# Antibody variants against bacterial Stage V sporulation protein S

The target is Stage V sporulation protein S: MEVLKVSAQSNPKAVAGALTAVFRQHGKAEVQAVGAGAVNQAVKAIAIARGFIAPNGIDLVMIPAFAEINIDGEERTAIKFIVEPR

The starting antibody Fv, numbered sequentially along each chain: VH: QVQLVQSGAEVKKPGASVKVSCKGSGYTFTSHIIHWVRQAPGQRLEWIGEIFTKIGGTYYNQKFKGRVTLTVDISASTAYMELSSLRSEDTAVYYCARDGSTPESYGAMDVWGQGTLVTVSS VL: DVVMTQSPLSLPVTPGEPASISCRSSQSLLYGSNDHGLNWYLQKPGQSPQLLIYGLSNRASGVPDRFSGSGSGTDFTLKISRVEAEDVGVYYCMQSLQITPTFGQGTKVEIK

Computed backbone of the complex, before any changes:
Amino acid sequence: MEVLKVSAQSNPKAVAGALTAVFRQHGKAEVQAVGAGAVNQAVKAIAIARGFIAPNGIDLVMIPAFAEINIDGEERTAIKFIVEPR
Amino acid sequence: QVQLVQSGAEVKKPGASVKVSCKGSGYTFTSHIIHWVRQAPGQRLEWIGEIFTKIGGTYYNQKFKGRVTLTVDISASTAYMELSSLRSEDTAVYYCARDGSTPESYGAMDVWGQGTLVTVSS
Amino acid sequence: DVVMTQSPLSLPVTPGEPASISCRSSQSLLYGSNDHGLNWYLQKPGQSPQLLIYGLSNRASGVPDRFSGSGSGTDFTLKISRVEAEDVGVYYCMQSLQITPTFGQGTKVEIK
């Protein structure tokens, strides 16, 4: 399953569209953000995606978790959002 | 019959402000984001910002942050763009445009206003 | 900001012939499974821009099927299978993947 990486420069609407597509395909999605700006965009994207999915009778929720990732051989801490139906 | 109708042309002096209106009709105004885009003579289109019409949330192109303010009047189905501290380089046609409301059309501007010419001259 | 570069900037055409416009982005627009935040607009003389293609290859409502969009990653193409006189104007690509959408320089299509 594909993890959607978000940056501070991400368009929350574009992330929300991709998130919706992943969710429709797999019944869940993961969003990853490093840093406060990226976290802001990720949360906004999930909020928008809830609006895309609500007409289908599905109530999306997110669960934040810490994740360790490798960037150029270095481990860094990210926030991962696990997006699933309630 | 979806339509965005903008206010008329404006002539301003450097240092002044301008406020352009954009009235939506034929659709549910709060269901779509409104973008503002400008086009200086002979130049490419340049995005200014957007406003989430339902909640008033905004994003601005950093180039204009501090000089531009986007607002809405939901009861009038009207969006506004105010640009302050005008310079001659701000001479352009200013457009409002509606965002698509589906996952497949996100970020695309599917309906455009007729444009408002703002001329900044001394 | 993502820089969008179009070529050619001027495209004289003969009605009935095909036309092709290239758009290149400074960074990949591939996001998620198959989403590209790439859109095409046409600005006819004296008019506002109008949406032609959204999400890489989807035609907007009322757009004839002679228009098609394709590409991947950083390289994108708009094709007109048979140019008609009403197709003259300036064509713009736009990325909407980043919070600040950016447009290409435009390609002026005109009858030669």

All structures and changes in binding described here are computed predictions, not measurements.

## The heavy-chain loops and the target's helices

The first variant makes heavy-chain Thr102Met in CDR-H3, where threonine only grazes target Phe52. It is predicted to diminish binding sharply, so the starting design remains the reference, the best design so far. No reliable pose emerges, though the longer methionine may simply lack room.

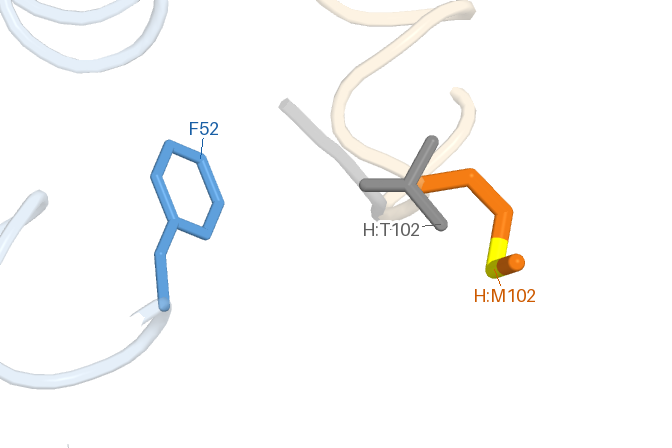
Heavy-chain Thr102Met overlaid on the reference pose near target Phe52, with the old side chain gray, the new one orange and target residues blue. Dashes in these pictures mark polar contacts in a single prediction; the discussion ignores those that don't recur across predictions.

Heavy-chain Glu50Trp replaces a CDR-H2 glutamate that forms a salt bridge with target Lys13. This variant is expected to be a much weaker binder and is dropped. Its placement is uncertain, but swapping a charge partner for a bulky ring probably costs both attraction and fit.

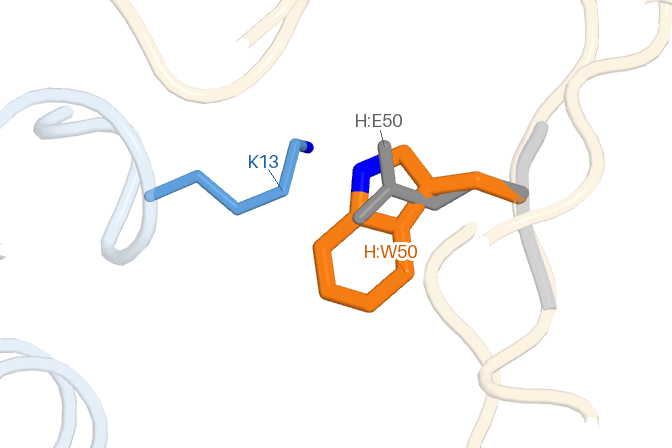
Heavy-chain Glu50Trp overlaid on the reference pose beside target Lys13.

In the same loop, heavy-chain Phe52Trp enlarges a ring that rests against target Ile48. The edit is predicted to boost binding greatly and enters the reference. Tryptophan keeps that contact and also reaches target Pro12 and Lys44, suggesting that its broader face covers this patch better. Heavy-chain Tyr59 gains packing and a hydrogen bond with target Gln41, while heavy-chain Pro103 loses target Thr20 and light-chain Gln98 loses target Gln9.

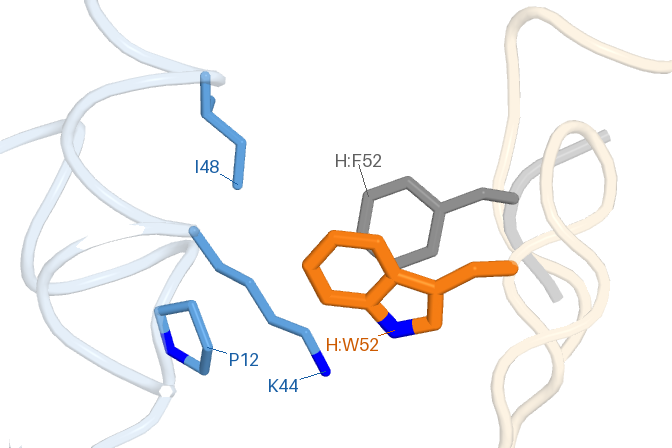
Heavy-chain Phe52Trp with target Pro12, Lys44 and Ile48.

## CDR-L3, CDR-H3 and their neighbors

The next variant combines the reversal heavy-chain Trp52Phe with light-chain Ser96Asn/Ile99Asn. The tryptophan covers target Pro12, Lys44 and Ile48. In CDR-L3, the Ser96 backbone hydrogen-bonds to target Asn11, while Ile99 touches target Gln9 and Asn11 and pairs backbones with Gln9. A much weaker binder is expected, and the reference stands. There is no dependable pose to inspect. Losing the tryptophan is a plausible cause, but the three effects cannot be separated.

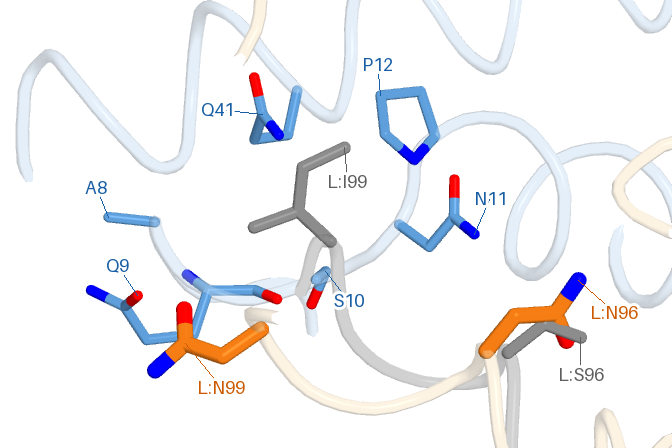
Light-chain Ser96Asn/Ile99Asn overlaid on the reference pose near target Gln9, Asn11 and Gln41.

Heavy-chain Tyr106Leu changes a CDR-H3 residue lying against target Lys13, Ile48 and Phe52. This is predicted to boost binding and is carried forward. Leucine retains target Lys13 and Phe52 but gives up Ile48. The contacts alone do not explain the gain, although a compact hydrophobic side chain may fit more comfortably here.

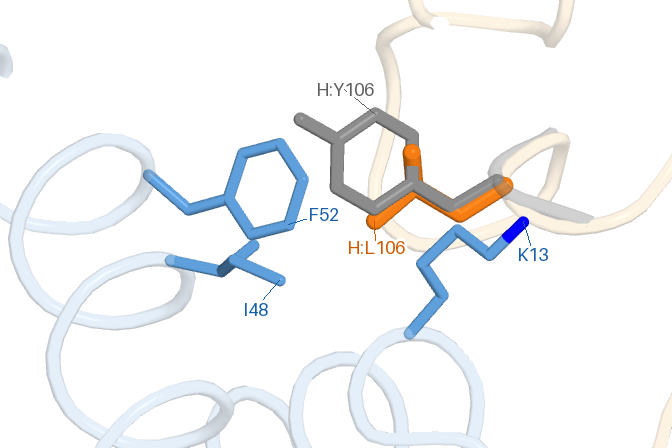
Heavy-chain Tyr106Leu with target Lys13, Ile48 and Phe52.

Light-chain Ser96Arg puts a long, charged side chain on a residue that holds target Asn11 through its backbone. Predicted binding is about the same, so serine stays. The hydrogen bond survives, and both the arginine and light-chain Tyr31 now touch target Ala14, with no evident benefit.

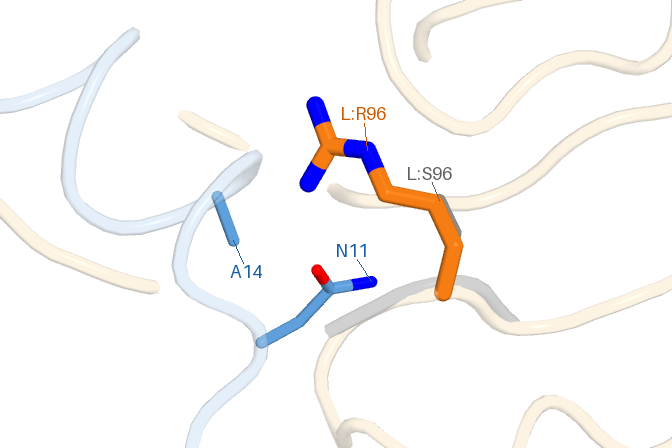
Light-chain Ser96Arg with target Asn11 and Ala14.

Back in CDR-H3, heavy-chain Pro103Arg replaces a proline nestled against target Thr20 and Phe52. The edit is predicted to diminish binding severely and is discarded. The pose shifts, leaving arginine only brushing target Gly17 and Ala21. Proline likely supplies both a compact packing surface and a loop shape that flexible arginine cannot maintain.

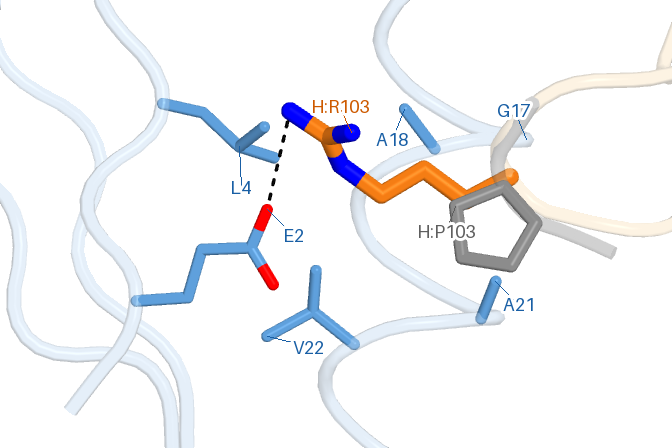
Heavy-chain Pro103Arg near target Gly17, Ala18 and Ala21, with the old binder overlaid on the new pose.

Heavy-chain Tyr59Lys/Leu106Trp comes together with light-chain Ser33His. The tyrosine hydrogen-bonds to target Gln41 and Lys44, the leucine contacts target Lys13 and Phe52, and the serine skims target Glu2. The combination is expected to be a far weaker binder and is not kept. Without a trustworthy pose, no single edit can be blamed. The new lysine could repel target Lys44, or the tryptophan could crowd a site that suits leucine.

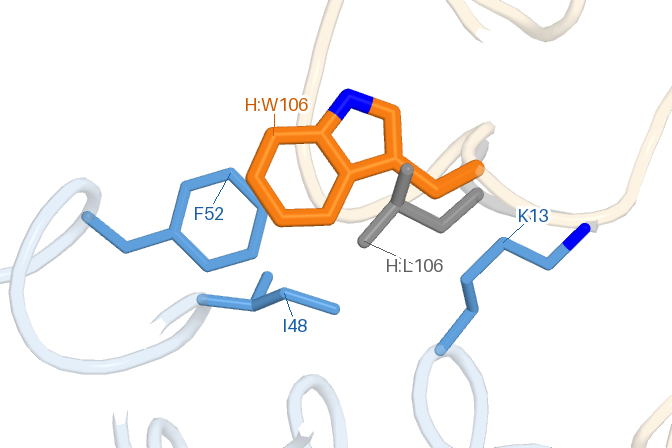
Heavy-chain Leu106Trp overlaid on the reference pose with target Lys13, Ile48 and Phe52.

## Around target Lys13 and Ala14

In CDR-H1, heavy-chain Ile33Asp puts an acid where isoleucine leans on target Lys13. The variant is expected to be a stronger binder and becomes the reference. Aspartate preserves the packing and adds a salt bridge, joining heavy-chain Glu50 and Asp99 around the same lysine. Heavy-chain Trp52 now touches that lysine too. The likely advantage is that aspartate complements the positive charge, whereas isoleucine offers only a nonpolar surface.

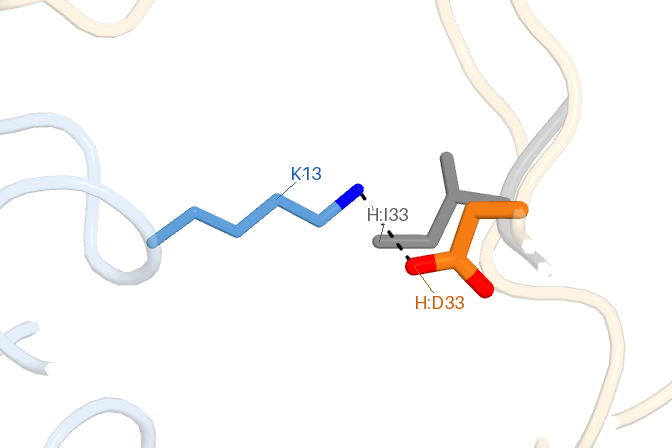
Heavy-chain Ile33Asp with target Lys13.

Light-chain Asp35Asn/Gly37Leu/Pro101Leu spans CDR-L1 and CDR-L3. The aspartate just reaches target Ala18, and neither the glycine nor the proline makes steady contact. Together the edits are predicted to boost binding, and all three join the reference. The new Asn35 settles against target Ala18 and Leu37 against target Ala14, while Leu101 grazes target Asn11. Heavy-chain Tyr59 picks up target Pro12, and packing against target Gln9 passes from light-chain Ile99 to Gln98. Removing a charge and adding nonpolar bulk plausibly suits the two alanines, but no edit can be credited individually.

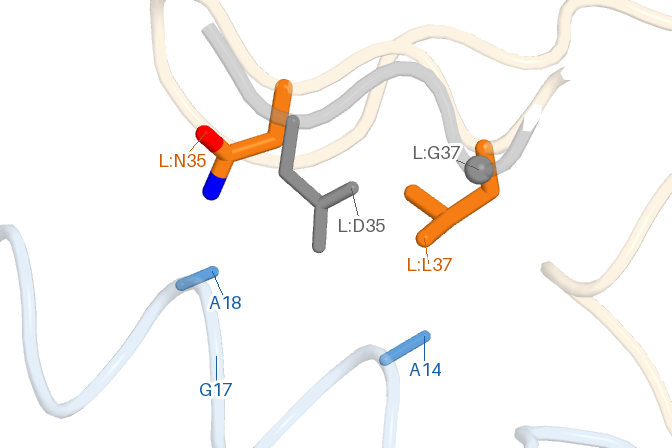
Light-chain Asp35Asn/Gly37Leu with target Ala14, Gly17 and Ala18.

## The target's first strand and loop, and the CDR-H3 edge

Light-chain Ile99Thr alters a residue that touches target Asn11 and shares a backbone hydrogen bond with target Gln9. Binding is predicted to stay much the same, and isoleucine is retained. Threonine keeps the backbone bond and adds hydrogen bonds to target Gln41 and the backbone of target Ser10. Meanwhile, heavy-chain Asp33 and Tyr59 lose packing against target Lys13 and Pro12, respectively. Those losses, or the cost of stripping water from polar groups, may offset the new bonds.

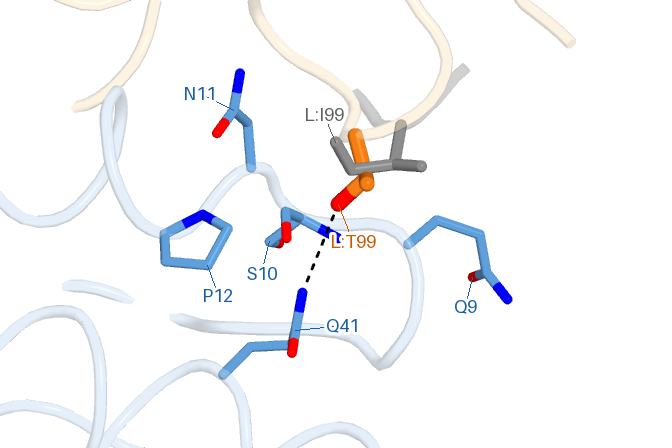
Light-chain Ile99Thr with target Gln9, Ser10, Asn11 and Gln41.

Another variant joins heavy-chain Asp99Tyr to light-chain Gly32Lys/Leu37Lys. The aspartate forms a salt bridge with target Lys13, the glycine lightly touches target Glu2 and Leu4, and the leucine covers target Ala14. This set is predicted to diminish binding greatly, leaving the reference unchanged. Tyrosine still touches target Lys13 and hydrogen-bonds to target Asn11, but the salt bridge is gone. Light-chain Lys32 contacts target Glu2 and Leu4 and bonds to the backbone of target Val3, while light-chain Lys37 still meets target Ala14.

Nearby, light-chain Tyr31 and Asn35 lose packing against target Lys5 and Ala18, and light-chain Ser33 loses its backbone bond to target Glu2. The missing salt bridge and a disturbed CDR-L1 could both contribute.

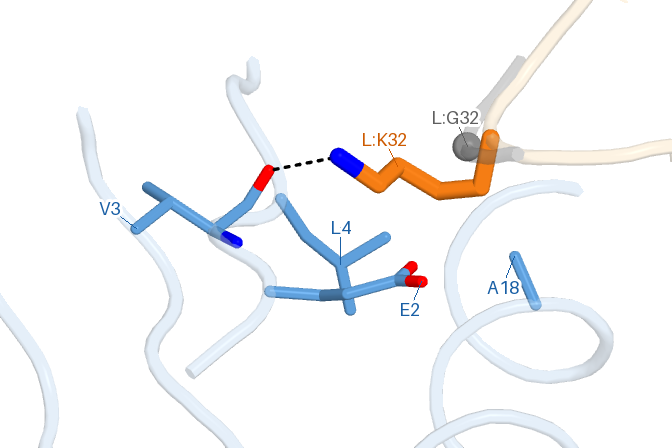
Light-chain Gly32Lys with target Glu2, Val3, Leu4 and Ala18.

Light-chain Ile99Leu revisits the residue that pairs backbones with target Gln9 and rests on target Asn11. An equally strong binder is expected, so the edit is not adopted. Both interactions persist, suggesting that the side chain's branching matters little.

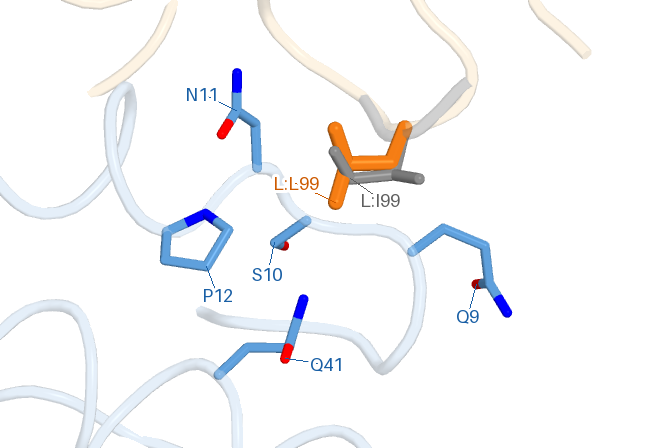
Light-chain Ile99Leu with target Gln9, Asn11 and neighboring residues.

Heavy-chain Ser101Gly removes a CDR-H3 side chain at a position in marginal contact with target Phe52. Predicted binding hardly moves, and the reference keeps serine. Glycine makes the same glancing contact, so the hydroxyl probably contributes little.

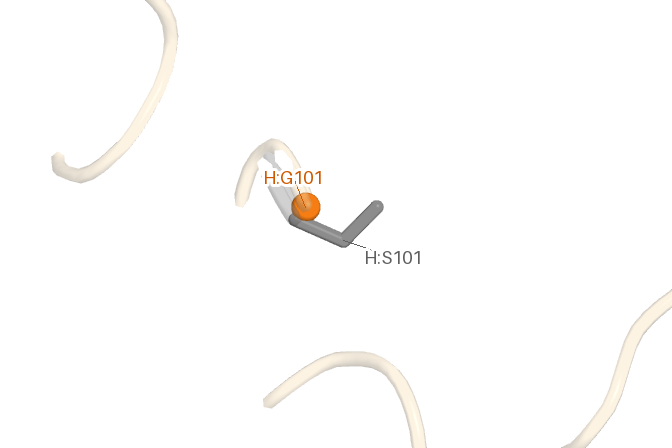
Heavy-chain Ser101Gly, with no target residue close enough to draw.

Light-chain Ser96Thr adds a methyl group to the residue whose backbone bonds to target Asn11. It is predicted to leave binding essentially unchanged and is set aside. The bond remains, as might be expected of a main-chain interaction, although heavy-chain Asp33 loses its packing against target Lys13.

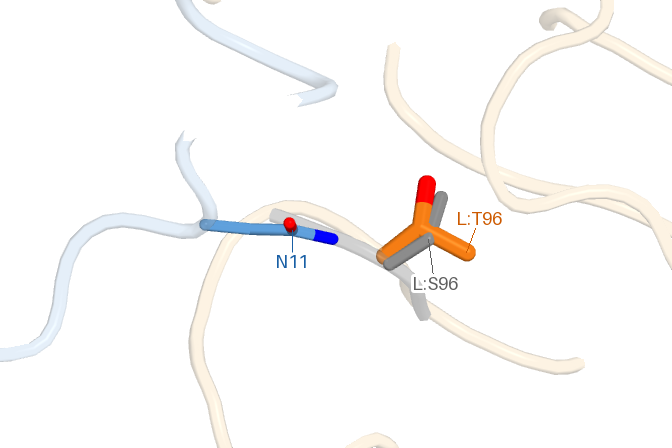
Light-chain Ser96Thr with target Asn11.

In CDR-L1, light-chain Tyr31Met replaces a ring that contacts target Leu4, Lys5, Val15 and Ala18 and hydrogen-bonds to the Lys5 backbone. The variant is expected to be a comparable binder, and tyrosine stays. Methionine holds only target Val15 and Ala18, which suggests that covering this hydrophobic spot is the position's main contribution.

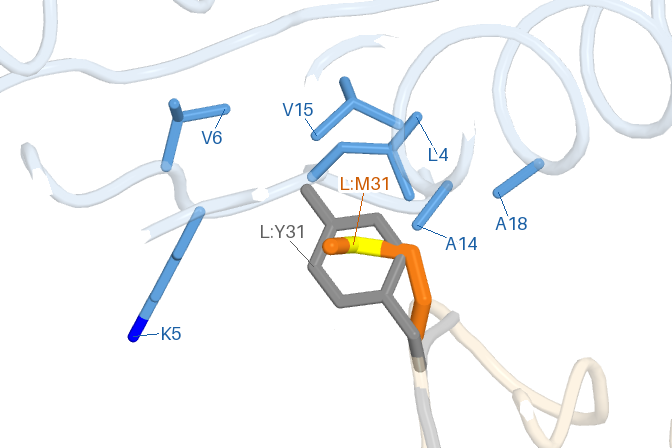
Light-chain Tyr31Met with target Leu4, Lys5, Val15 and Ala18.

Light-chain Ser96Asn, now on its own, again changes the backbone partner of target Asn11. No appreciable change in binding is predicted, and the reference holds. The hydrogen bond persists, while heavy-chain Tyr59 loses target Pro12 and light-chain Gln98 loses target Gln9. This tolerance suggests that Ser96Asn alone does not account for the large drop in the earlier combination.

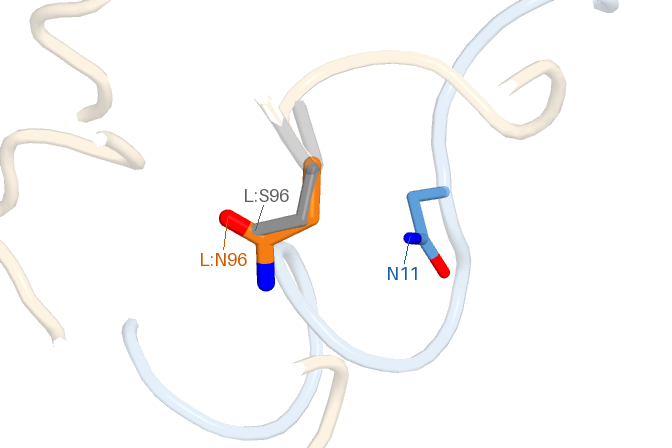
Light-chain Ser96Asn with target Asn11.

## The interface as a whole

The best design carries heavy-chain Ile33Asp/Phe52Trp/Tyr106Leu and light-chain Asp35Asn/Gly37Leu/Pro101Leu. It is expected to be a much stronger binder than the start, and its interface is modelled with confidence.

Its sequence: VH: QVQLVQSGAEVKKPGASVKVSCKGSGYTFTSHDIHWVRQAPGQRLEWIGEIWTKIGGTYYNQKFKGRVTLTVDISASTAYMELSSLRSEDTAVYYCARDGSTPESLGAMDVWGQGTLVTVSS VL: DVVMTQSPLSLPVTPGEPASISCRSSQSLLYGSNNHLLNWYLQKPGQSPQLLIYGLSNRASGVPDRFSGSGSGTDFTLKISRVEAEDVGVYYCMQSLQITLTFGQGTKVEIK

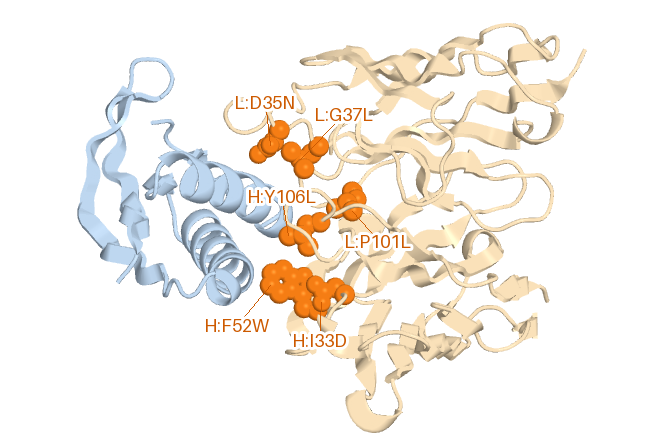
The final complex, with the target pale blue, the binder pale orange and side chains that differ from the start as orange spheres.

The predictions favor surrounding target Lys13 with acids at heavy-chain positions 33, 50 and 99. Beside them, they favor heavy-chain Trp52 over target Pro12, Lys44 and Ile48, and compact heavy-chain Pro103 and Leu106 against target Phe52. Heavy-chain Tyr59 supplies hydrogen bonds to target Gln41 and Lys44.

Light-chain Asn35, Leu37 and Leu101 are favored as a group, with the first two offering uncharged surfaces to target Ala18 and Ala14. CDR-L3 holds target Gln9 and Asn11 largely through its backbone, and the single edits at light-chain positions 96 and 99 make little predicted difference. Light-chain position 31 accepts tyrosine or methionine.

The predictions argue against trading the acids around target Lys13 for aromatic rings, and against long side chains at heavy-chain positions 102 and 103. Added lysines also warrant caution, though they appear only in combinations. Extra contacts alone are no assurance of stronger predicted binding.